# Nanobody variants against a Flavobacterium DUF4136 protein

The binder covers a mostly helical surface of the DUF4136 domain-containing protein from Flavobacterium, where hydrophobic side chains lie among small polar residues and a few charges.

Target sequence: MKNFLISMLAVLTLSCTNDFTREDSISNFKKKNAHTKKNAGLNPENTANAYDITGKIHNDLLDTYLSGNFTDHTINAVSSKIDSISFLHSDFQNLPSYYPANFQEIQEMVDSPEIQLEQIIANSSMSMASKNCLSEFMSSAALWQNSDYEAVHPSIISFEAIVTNNQQFTAEEKRIILTSSAITRYSLYYASKRKDKDWETSVGNRVGAVQGALSNSATAVTRSLLAGILSRNTTE

Starting nanobody (VHH): QLQLVESGGGLVQAGGSMRLSCAASGTISLDVVGWHRQAPGKQRELVAKIFEDYTNYDDSVKGRFTISRDNTKNTVYLQMNSLKVEDTAVYYCAAPDENRNGKGYWGQGTQVTVSS

The two are predicted to dock like this:
């Protein structure tokens, strides 16, 4: 298990640091990893990620939804609940206006999440290096959901530091990747610590995060919740 | 005219109690309502919410404040007990628009002042 996590971290650093001073990136990564290891897994927070708040909002809204024990599981009803819960959330109100979900697109994410994730990343305007970086993070997240969060937290923090410090990524590419990773990090934490809520991070939850992040952080939150909750409700 | 109207604010001594009311006019649904407050120089913060039958509170008010709904009067209440000077703020109720446009309704606010 430890060797696998170390191997995944090495793969992530290769994809995210190509064509820049690799030694400088590795040195900064070691410094940040050593610093964050002191508090690994105590909470999901990463203040070094400028988009960390989106992960916190995701979990706040998710917790409200799951605690309500709502029984209408149709896409229309779930979407309506998410909109209402989001409206009341103080930090969500500070985000840019989100775009309403296209229910057919959401249903496709729930039905064929791996295919949709691949197509959404491939069809984006990001550079090939950014696409590869995000895809490899998402592949790692699928494996990490089977581990205790404490074991995974340092790897995610290190990934986010590498992306933050990448000189070849545009500000928009960093926003998309770091928003997606923040939501994924907080979702993994929730699943690990709230077994009583029966939440599992799904490829659907991550597809919603990526698709929404292409627009903005508020859309990332609402799309990840909608696709994630619907994926949980279908048990598929 | 669709409105939320707060009432019940005023001056109270620390340790005292007060009940705020949020009355809805027209067809505004009170299935989802939040009580927010804004102290001078601070950002507005959510302190209590009711979402159908689910209620939740900010840690600063948990155990002291209770949100409730009376559908026969189309009103949501905030019962505030063991009030502290730090609870001094303008209190607002808010309810989302059920048309899923990301919008909603805010009341005009009611002042709560807690004196020591």
């Amino acid at each position: 298990m430890k060797n696998f996590l170390i191997s995944m971290l090495a793969v992530l650093t290769l994809s995210c640091t190509n064509d820049f001073t690799r030694e400088d990136s590795i040195s900064n990564f070691k410094k940040k990893n050593a610093h964050t290891k002191k508090n690994a897994g105590l909470n999901p927070e990463n203040t070094a990620n400028a988009y960390d708040i989106t992960g916190k909002i995701h979990n706040d809204l998710l917790d409200t939804y799951l605690s309500g024990n709502f029984t209408d599981h149709t896409i229309n009803a779930v979407s309506s609940k998410i909109d209402s819960i989001s409206f009341l959330h103080s930090d969500f109100q500070n985000l840019p206006s989100y775009y309403p979900a296209n229910f057919q697109e959401i249903q496709e994410m729930v039905d064929s999440p791996e295919i949709q994730l691949e197509q959404i990343i491939a069809n984006s305007s990001m550079s090939m290096a950014s696409k590869n970086c995000l895809s490899e993070f998402m592949s790692s997240a699928a494996l990490w959901q089977n581990s205790d969060y404490e074991a995974v937290h340092p790897s995610i923090i290190s990934f986010e530091a590498i992306v933050t410090n990448n000189q070849q990524f545009t500000a928009e590419e960093k926003r998309i990747i770091l928003t997606s990773s923040a939501i994924t990090r907080y979702s993994l934490y929730y699943a690990s610590k709230r077994k009583d809520k029966d939440w599992e991070t799904s490829v659907g939850n991550r597809v919603g995060a990526v698709q929404g992040a292409l627009s903005n952080s508020a859309t990332a939150v609402t799309r990840s919740l909608l696709a994630g909750i619907l994926s949980r409700n279908t048990t598929e | 005219q669709l409105q939320l109207v707060e009432s019940g604010g005023g001056l109270v001594q620390a340790g005292g109690s007060m009940r705020l009311s949020c009355a809805a006019s027209g067809t505004i649904s009170l299935d989802v309502v939040g009580w927010h407050r804004q102290a001078p120089g601070k950002q507005r913060e959510l302190v209590a919410k009711i979402f159908e039958d689910y209620t939740n509170y900010d840690d600063s008010v948990k155990g002291r404040f209770t949100i409730s709904r009376d559908n026969t009067k189309n009103t949501v209440y905030l019962q505030m007990n063991s009030l502290k000077v730090e609870d001094t703020a303008v209190y607002y109720c808010a309810a989302p628009d059920e048309n899923r446009n990301g919008k909603g309704y805010w009341g005009q606010g009611t002042q709560v002042t807690v004196s020591s």

Structures and binding outcomes alike are computed, and no experiment supports them. Each variant is built on and compared with the template, meaning the best design so far. Residues are numbered sequentially along each chain, not by an antibody scheme.

## 1. F51Q

Q: What does F51Q do in CDR2?

A: It is predicted to weaken binding greatly. The phenylalanine rests against target F70, K81, S84 and I85, a largely nonpolar setting that probably suits an amide poorly. The variant cannot be placed reliably on the target and is dropped.

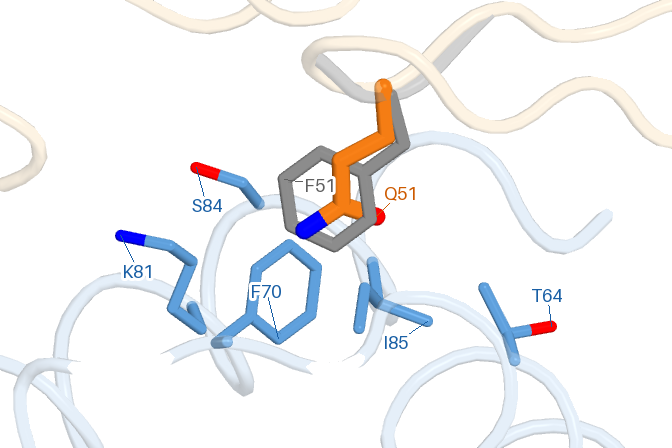
F51Q laid onto the template's pose, with the old side chain gray, the new one orange, and target T64, F70, K81, S84 and I85 blue. These views use one predicted model apiece and draw its polar contacts as dashes; only those that persist from model to model count as bonds in the text.

## 2. P96L

Q: How does P96L fare in CDR3?

A: Predicted affinity is about the same, so the template stays. Leucine covers target S84 and F87, as proline does. New framework contacts with target L88, S90 and N94 may offset those that CDR2 loses with target T64, S67 and G68.

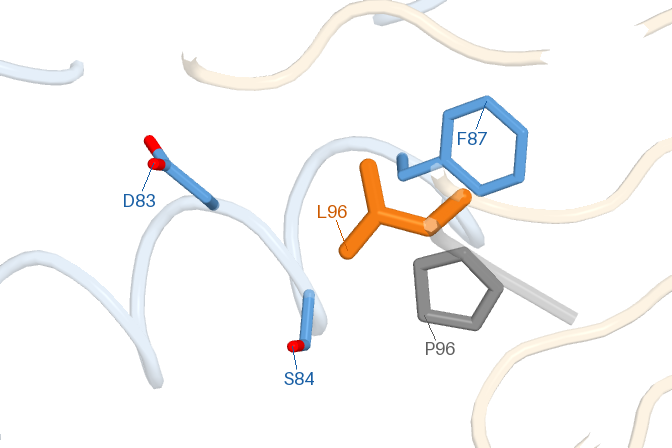
P96L beside target D83, S84 and F87.

## 3. Y54L/R100E

Q: What follows from Y54L/R100E, in CDR2 and CDR3?

A: Predicted affinity is far lower, and neither substitution is kept. In the template, the tyrosine lies on target S67 and G68, while the arginine hydrogen-bonds to target N76 and S79 and touches S80 and D83. Glutamate might repel that aspartate, but the variant's position is uncertain and either substitution could be responsible.

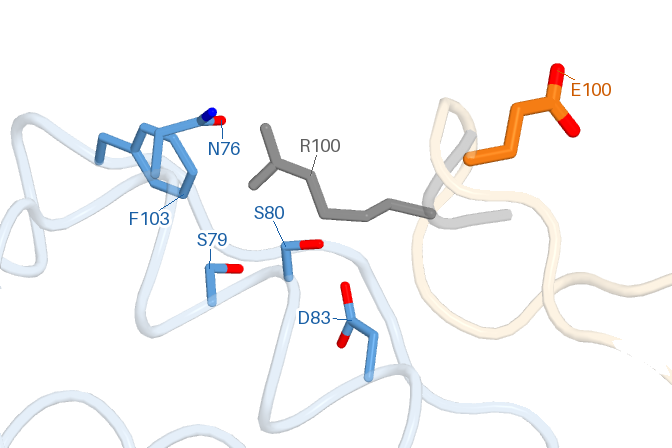
R100E with target N76, S79, S80 and D83.

## 4. V33A/N101P

Q: How does V33A/N101P, in CDR1 and CDR3, compare?

A: This variant is predicted to bind much more tightly and becomes the template. Binder residue 33 only grazes target L88, before and after. Proline meets target P100, whereas the asparagine has no steady partner, and the backbone of binder G102 gains a hydrogen bond to target Y98.

Elsewhere, binder H36 settles against target L88, binder F51 trades target S84 for T64, and binder R100 loses its hydrogen bonds to target N76. Proline may stiffen CDR3 in a useful shape, though the two substitutions' effects cannot be separated.

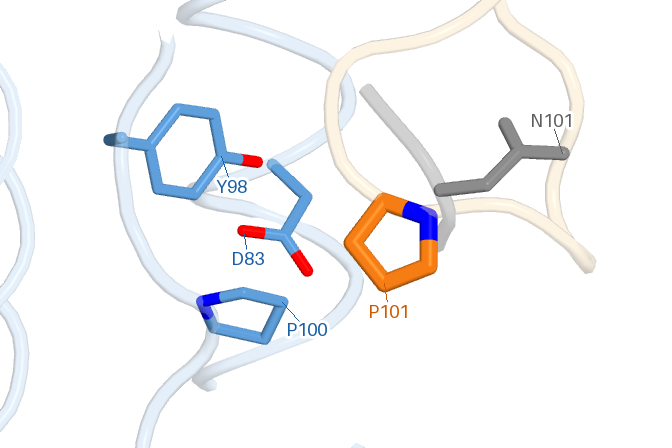
N101P with target D83, Y98 and P100.

## 5. Y54N/G102D

Q: What happens with Y54N/G102D, in CDR2 and CDR3?

A: The pair is predicted to weaken binding and is set aside. Asparagine exchanges the ring's contacts with target T64, S67 and G68 for a hydrogen bond to the S67 backbone. Aspartate touches target Y98 without glycine's hydrogen bond and brings its negative charge near target D83. Lost packing and repulsion could both contribute.

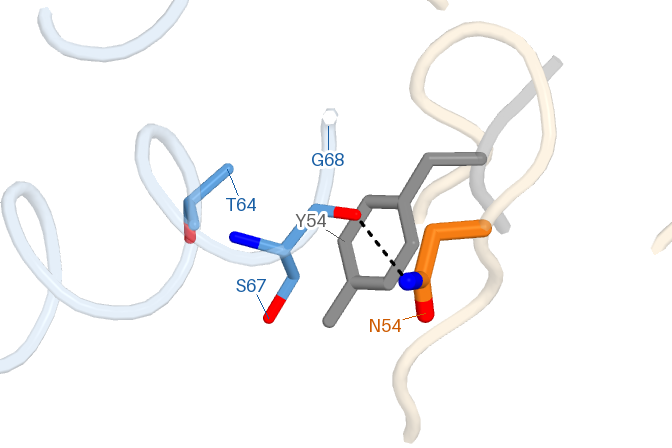
Y54N beside target T64, S67 and G68.

## 6. K49Y/K103L

Q: What if K49Y/K103L replaces lysines in CDR2 and CDR3?

A: Predicted affinity is lower, so both lysines stay. Tyrosine preserves the hydrogen bond and packing with target T64, and binder residue 103 remains at the fringe of target F87. Binder Y54 loses target T64 while binder P101 gains target D83, but these shifts offer no clear explanation.

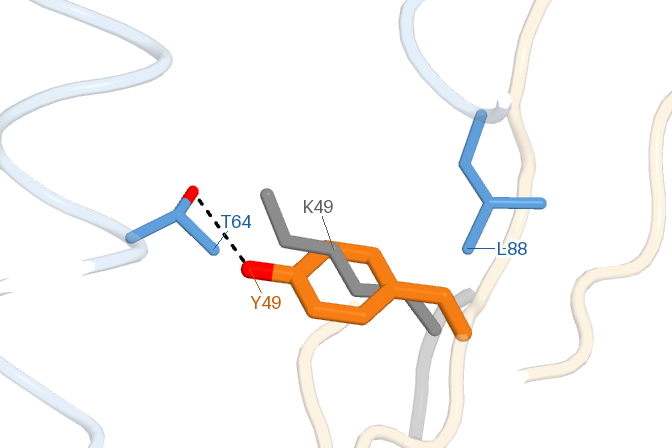
K49Y with target T64 and L88.

## 7. F51Y/Y54L

Q: What is the effect of F51Y/Y54L, both in CDR2?

A: The variant is predicted to bind far more weakly and is discarded. Residue 51 keeps target T64 and F70 but loses K81 and I85, and leucine at 54 reaches only target G68. Binder H36 also parts from target L88. The added hydroxyl may fit poorly, and leucine may be an inadequate replacement for a flat ring.

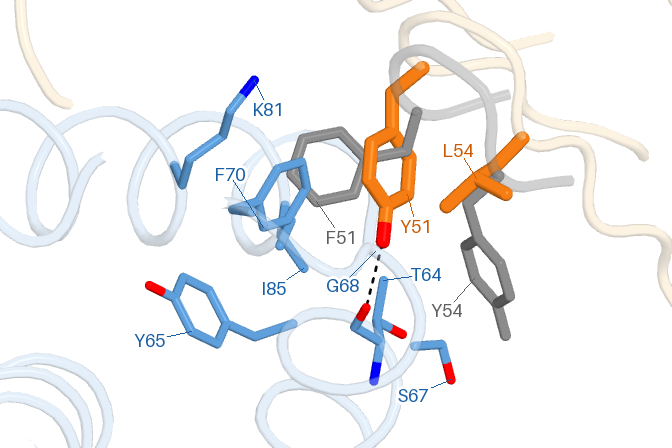
F51Y/Y54L among target T64, S67, G68, F70, K81 and I85.

## 8. A33Y/P101V

Q: Where does A33Y/P101V, in CDR1 and CDR3, leave the design?

A: Its predicted affinity is lower, and the template stands. Tyrosine, like alanine, hardly reaches target L88, while valine keeps target P100 and adds Y98. The contacts do not explain the decline, although losing proline's backbone constraint might.

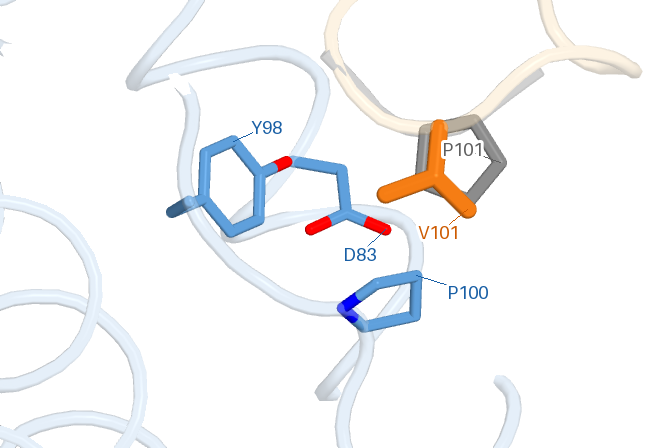
P101V near target D83, Y98 and P100.

## 9. F51L

Q: How does F51L fare in CDR2?

A: It is predicted to strengthen binding and joins the template. Leucine holds on to target T64, F70 and I85 while giving up K81. Binder W106 gains target Q93, and binder Y54 loses target T64. Taken with the glutamine and tyrosine variants, this suggests that the site prefers a wholly nonpolar side chain and needs no ring.

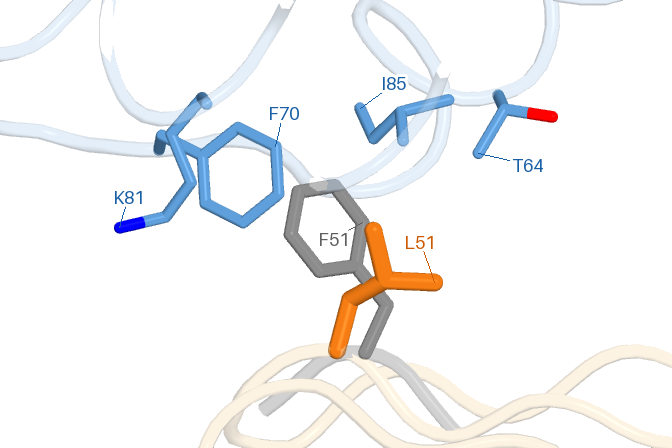
F51L with target T64, F70, K81 and I85.

## 10. Y105A

Q: What does Y105A do in CDR3?

A: Predicted affinity is much lower, so tyrosine is retained. Both side chains have only a marginal contact with target F87, which leaves the result unexplained. The ring may instead support the shape of CDR3.

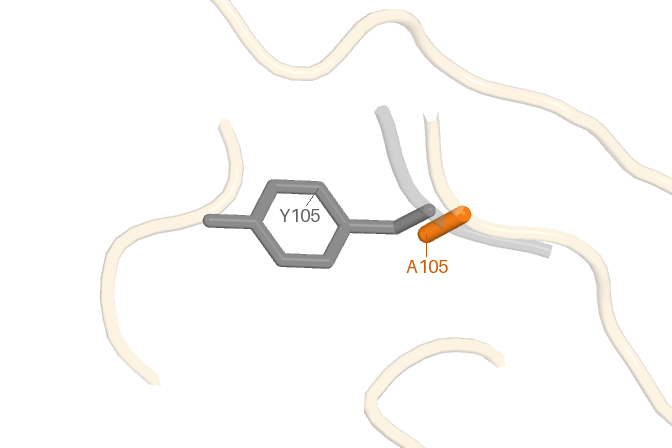
Y105A, with no target residue close enough to be drawn.

## 11. A95S/G104Y

Q: What comes of A95S/G104Y, both in CDR3?

A: Together they are predicted to weaken binding sharply, and neither carries forward. The original residues only skim target F87, and the variant has no dependable modelled placement. The loop may need a small residue or a flexible backbone here.

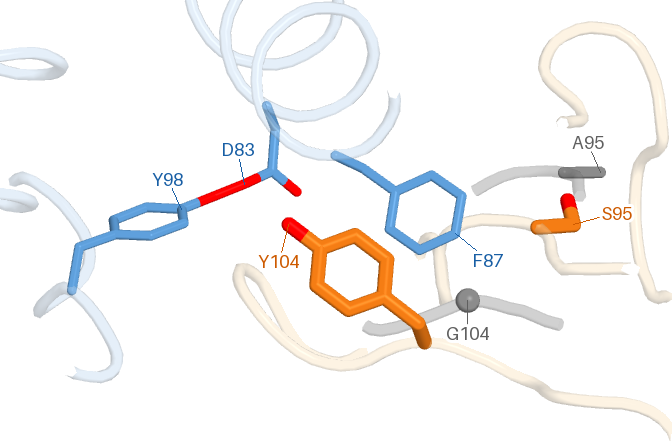
A95S/G104Y with target D83, F87 and Y98.

## 12. Y54N

Q: What does Y54N do on its own in CDR2?

A: The variant is predicted to bind more weakly, leaving the template unchanged. Asparagine scarcely reaches target S67 and G68, which tyrosine covers, and binder L51 loses target I85. A broad ring probably suits the shallow surface that serine and glycine offer.

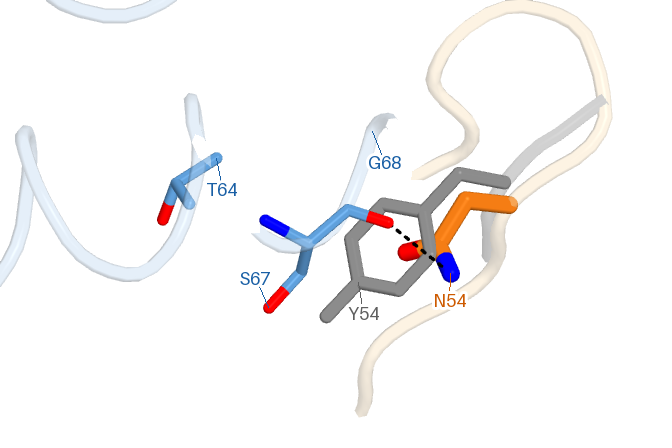
Y54N near target T64, S67 and G68.

## 13. Y54S

Q: How about Y54S at the same position?

A: Predicted affinity is again lower, and tyrosine stays. Serine has a hydroxyl too, but makes little contact with target S67 and G68. This supports the idea that tyrosine's reach and flat face are what count.

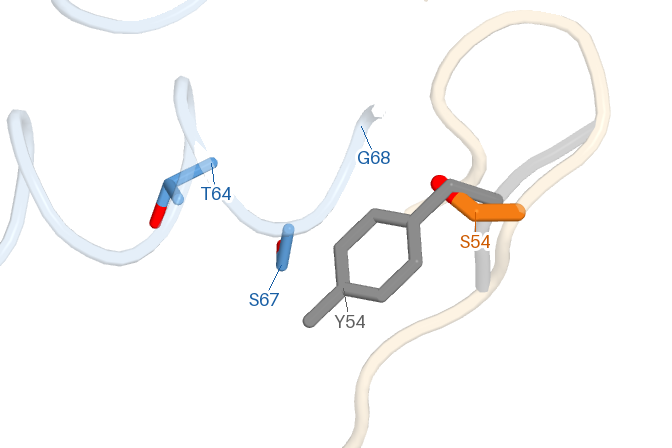
Y54S beside target T64, S67 and G68.

## 14. A94I/G104W

Q: What happens when A94I/G104W enlarges two CDR3 residues?

A: The variant is predicted to bind much more weakly and is not kept. Where the small residues make little contact, both new side chains press on target F87 and L88, and tryptophan also meets S84. However, binder H36 and L46 lose their hydrogen bonds to target L88 and S90. The bulk may prop the framework away from the helix.

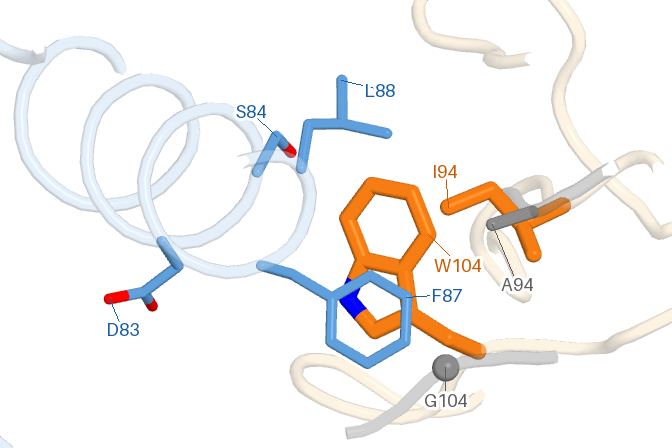
A94I/G104W with target D83, S84, F87 and L88.

## 15. A94Y/P101W

Q: How does A94Y/P101W, also in CDR3, compare?

A: Predicted affinity is far lower, so the template holds. Alanine sits just off target F87 and L88, and proline rests on target P100. Large rings could crowd the interface or reshape the loop, but the modelled complex is too uncertain to show new contacts.

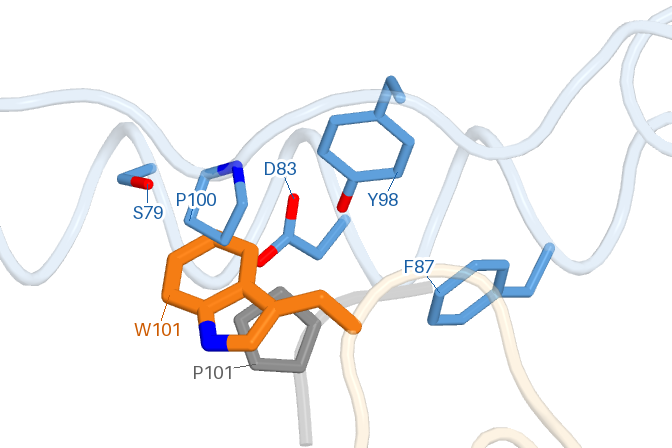
P101W with target S79, D83, F87, Y98 and P100.

## The resulting design

The best design overall carries V33A/F51L/N101P and is predicted to bind much more tightly than the starting nanobody.

Final sequence: QLQLVESGGGLVQAGGSMRLSCAASGTISLDVAGWHRQAPGKQRELVAKILEDYTNYDDSVKGRFTISRDNTKNTVYLQMNSLKVEDTAVYYCAAPDENRPGKGYWGQGTQVTVSS

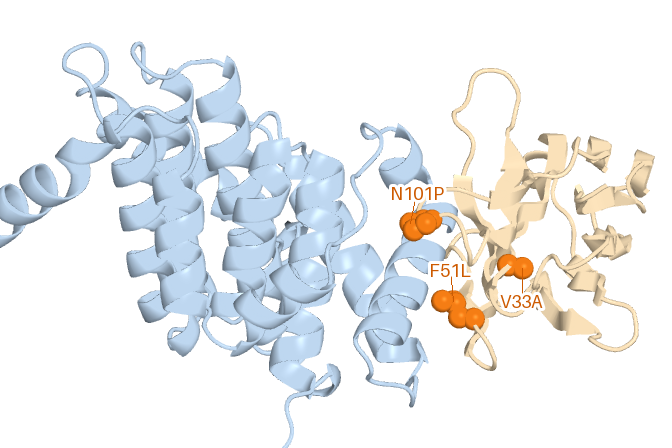
The final complex, with the target pale blue, the binder pale orange and the V33A/F51L/N101P side chains as orange spheres.

## What this target wants from a binder

In CDR2, the predictions favor nonpolar leucine at 51 against target T64, F70 and I85, and tyrosine at 54 over target S67 and G68. Beside them, binder K49 hydrogen-bonds to target T64, and binder E52 forms a salt bridge with target K81.

Binder V32, P96 and W106 supply nonpolar surface around target S84, F87 and L88, while framework H36 and L46 add hydrogen bonds. The favored CDR3 has proline at 101 on target P100, followed by a glycine whose backbone bonds to target Y98. That proline's predicted benefit is seen only together with alanine at 33.

The predictions disfavor glutamine at binder position 51, short polar residues at 54 and alanine in place of Y105, however peripheral that ring looks. Paired substitutions also suggest, less firmly, avoiding bulk at binder positions 94 and 104 and negative charge near target D83.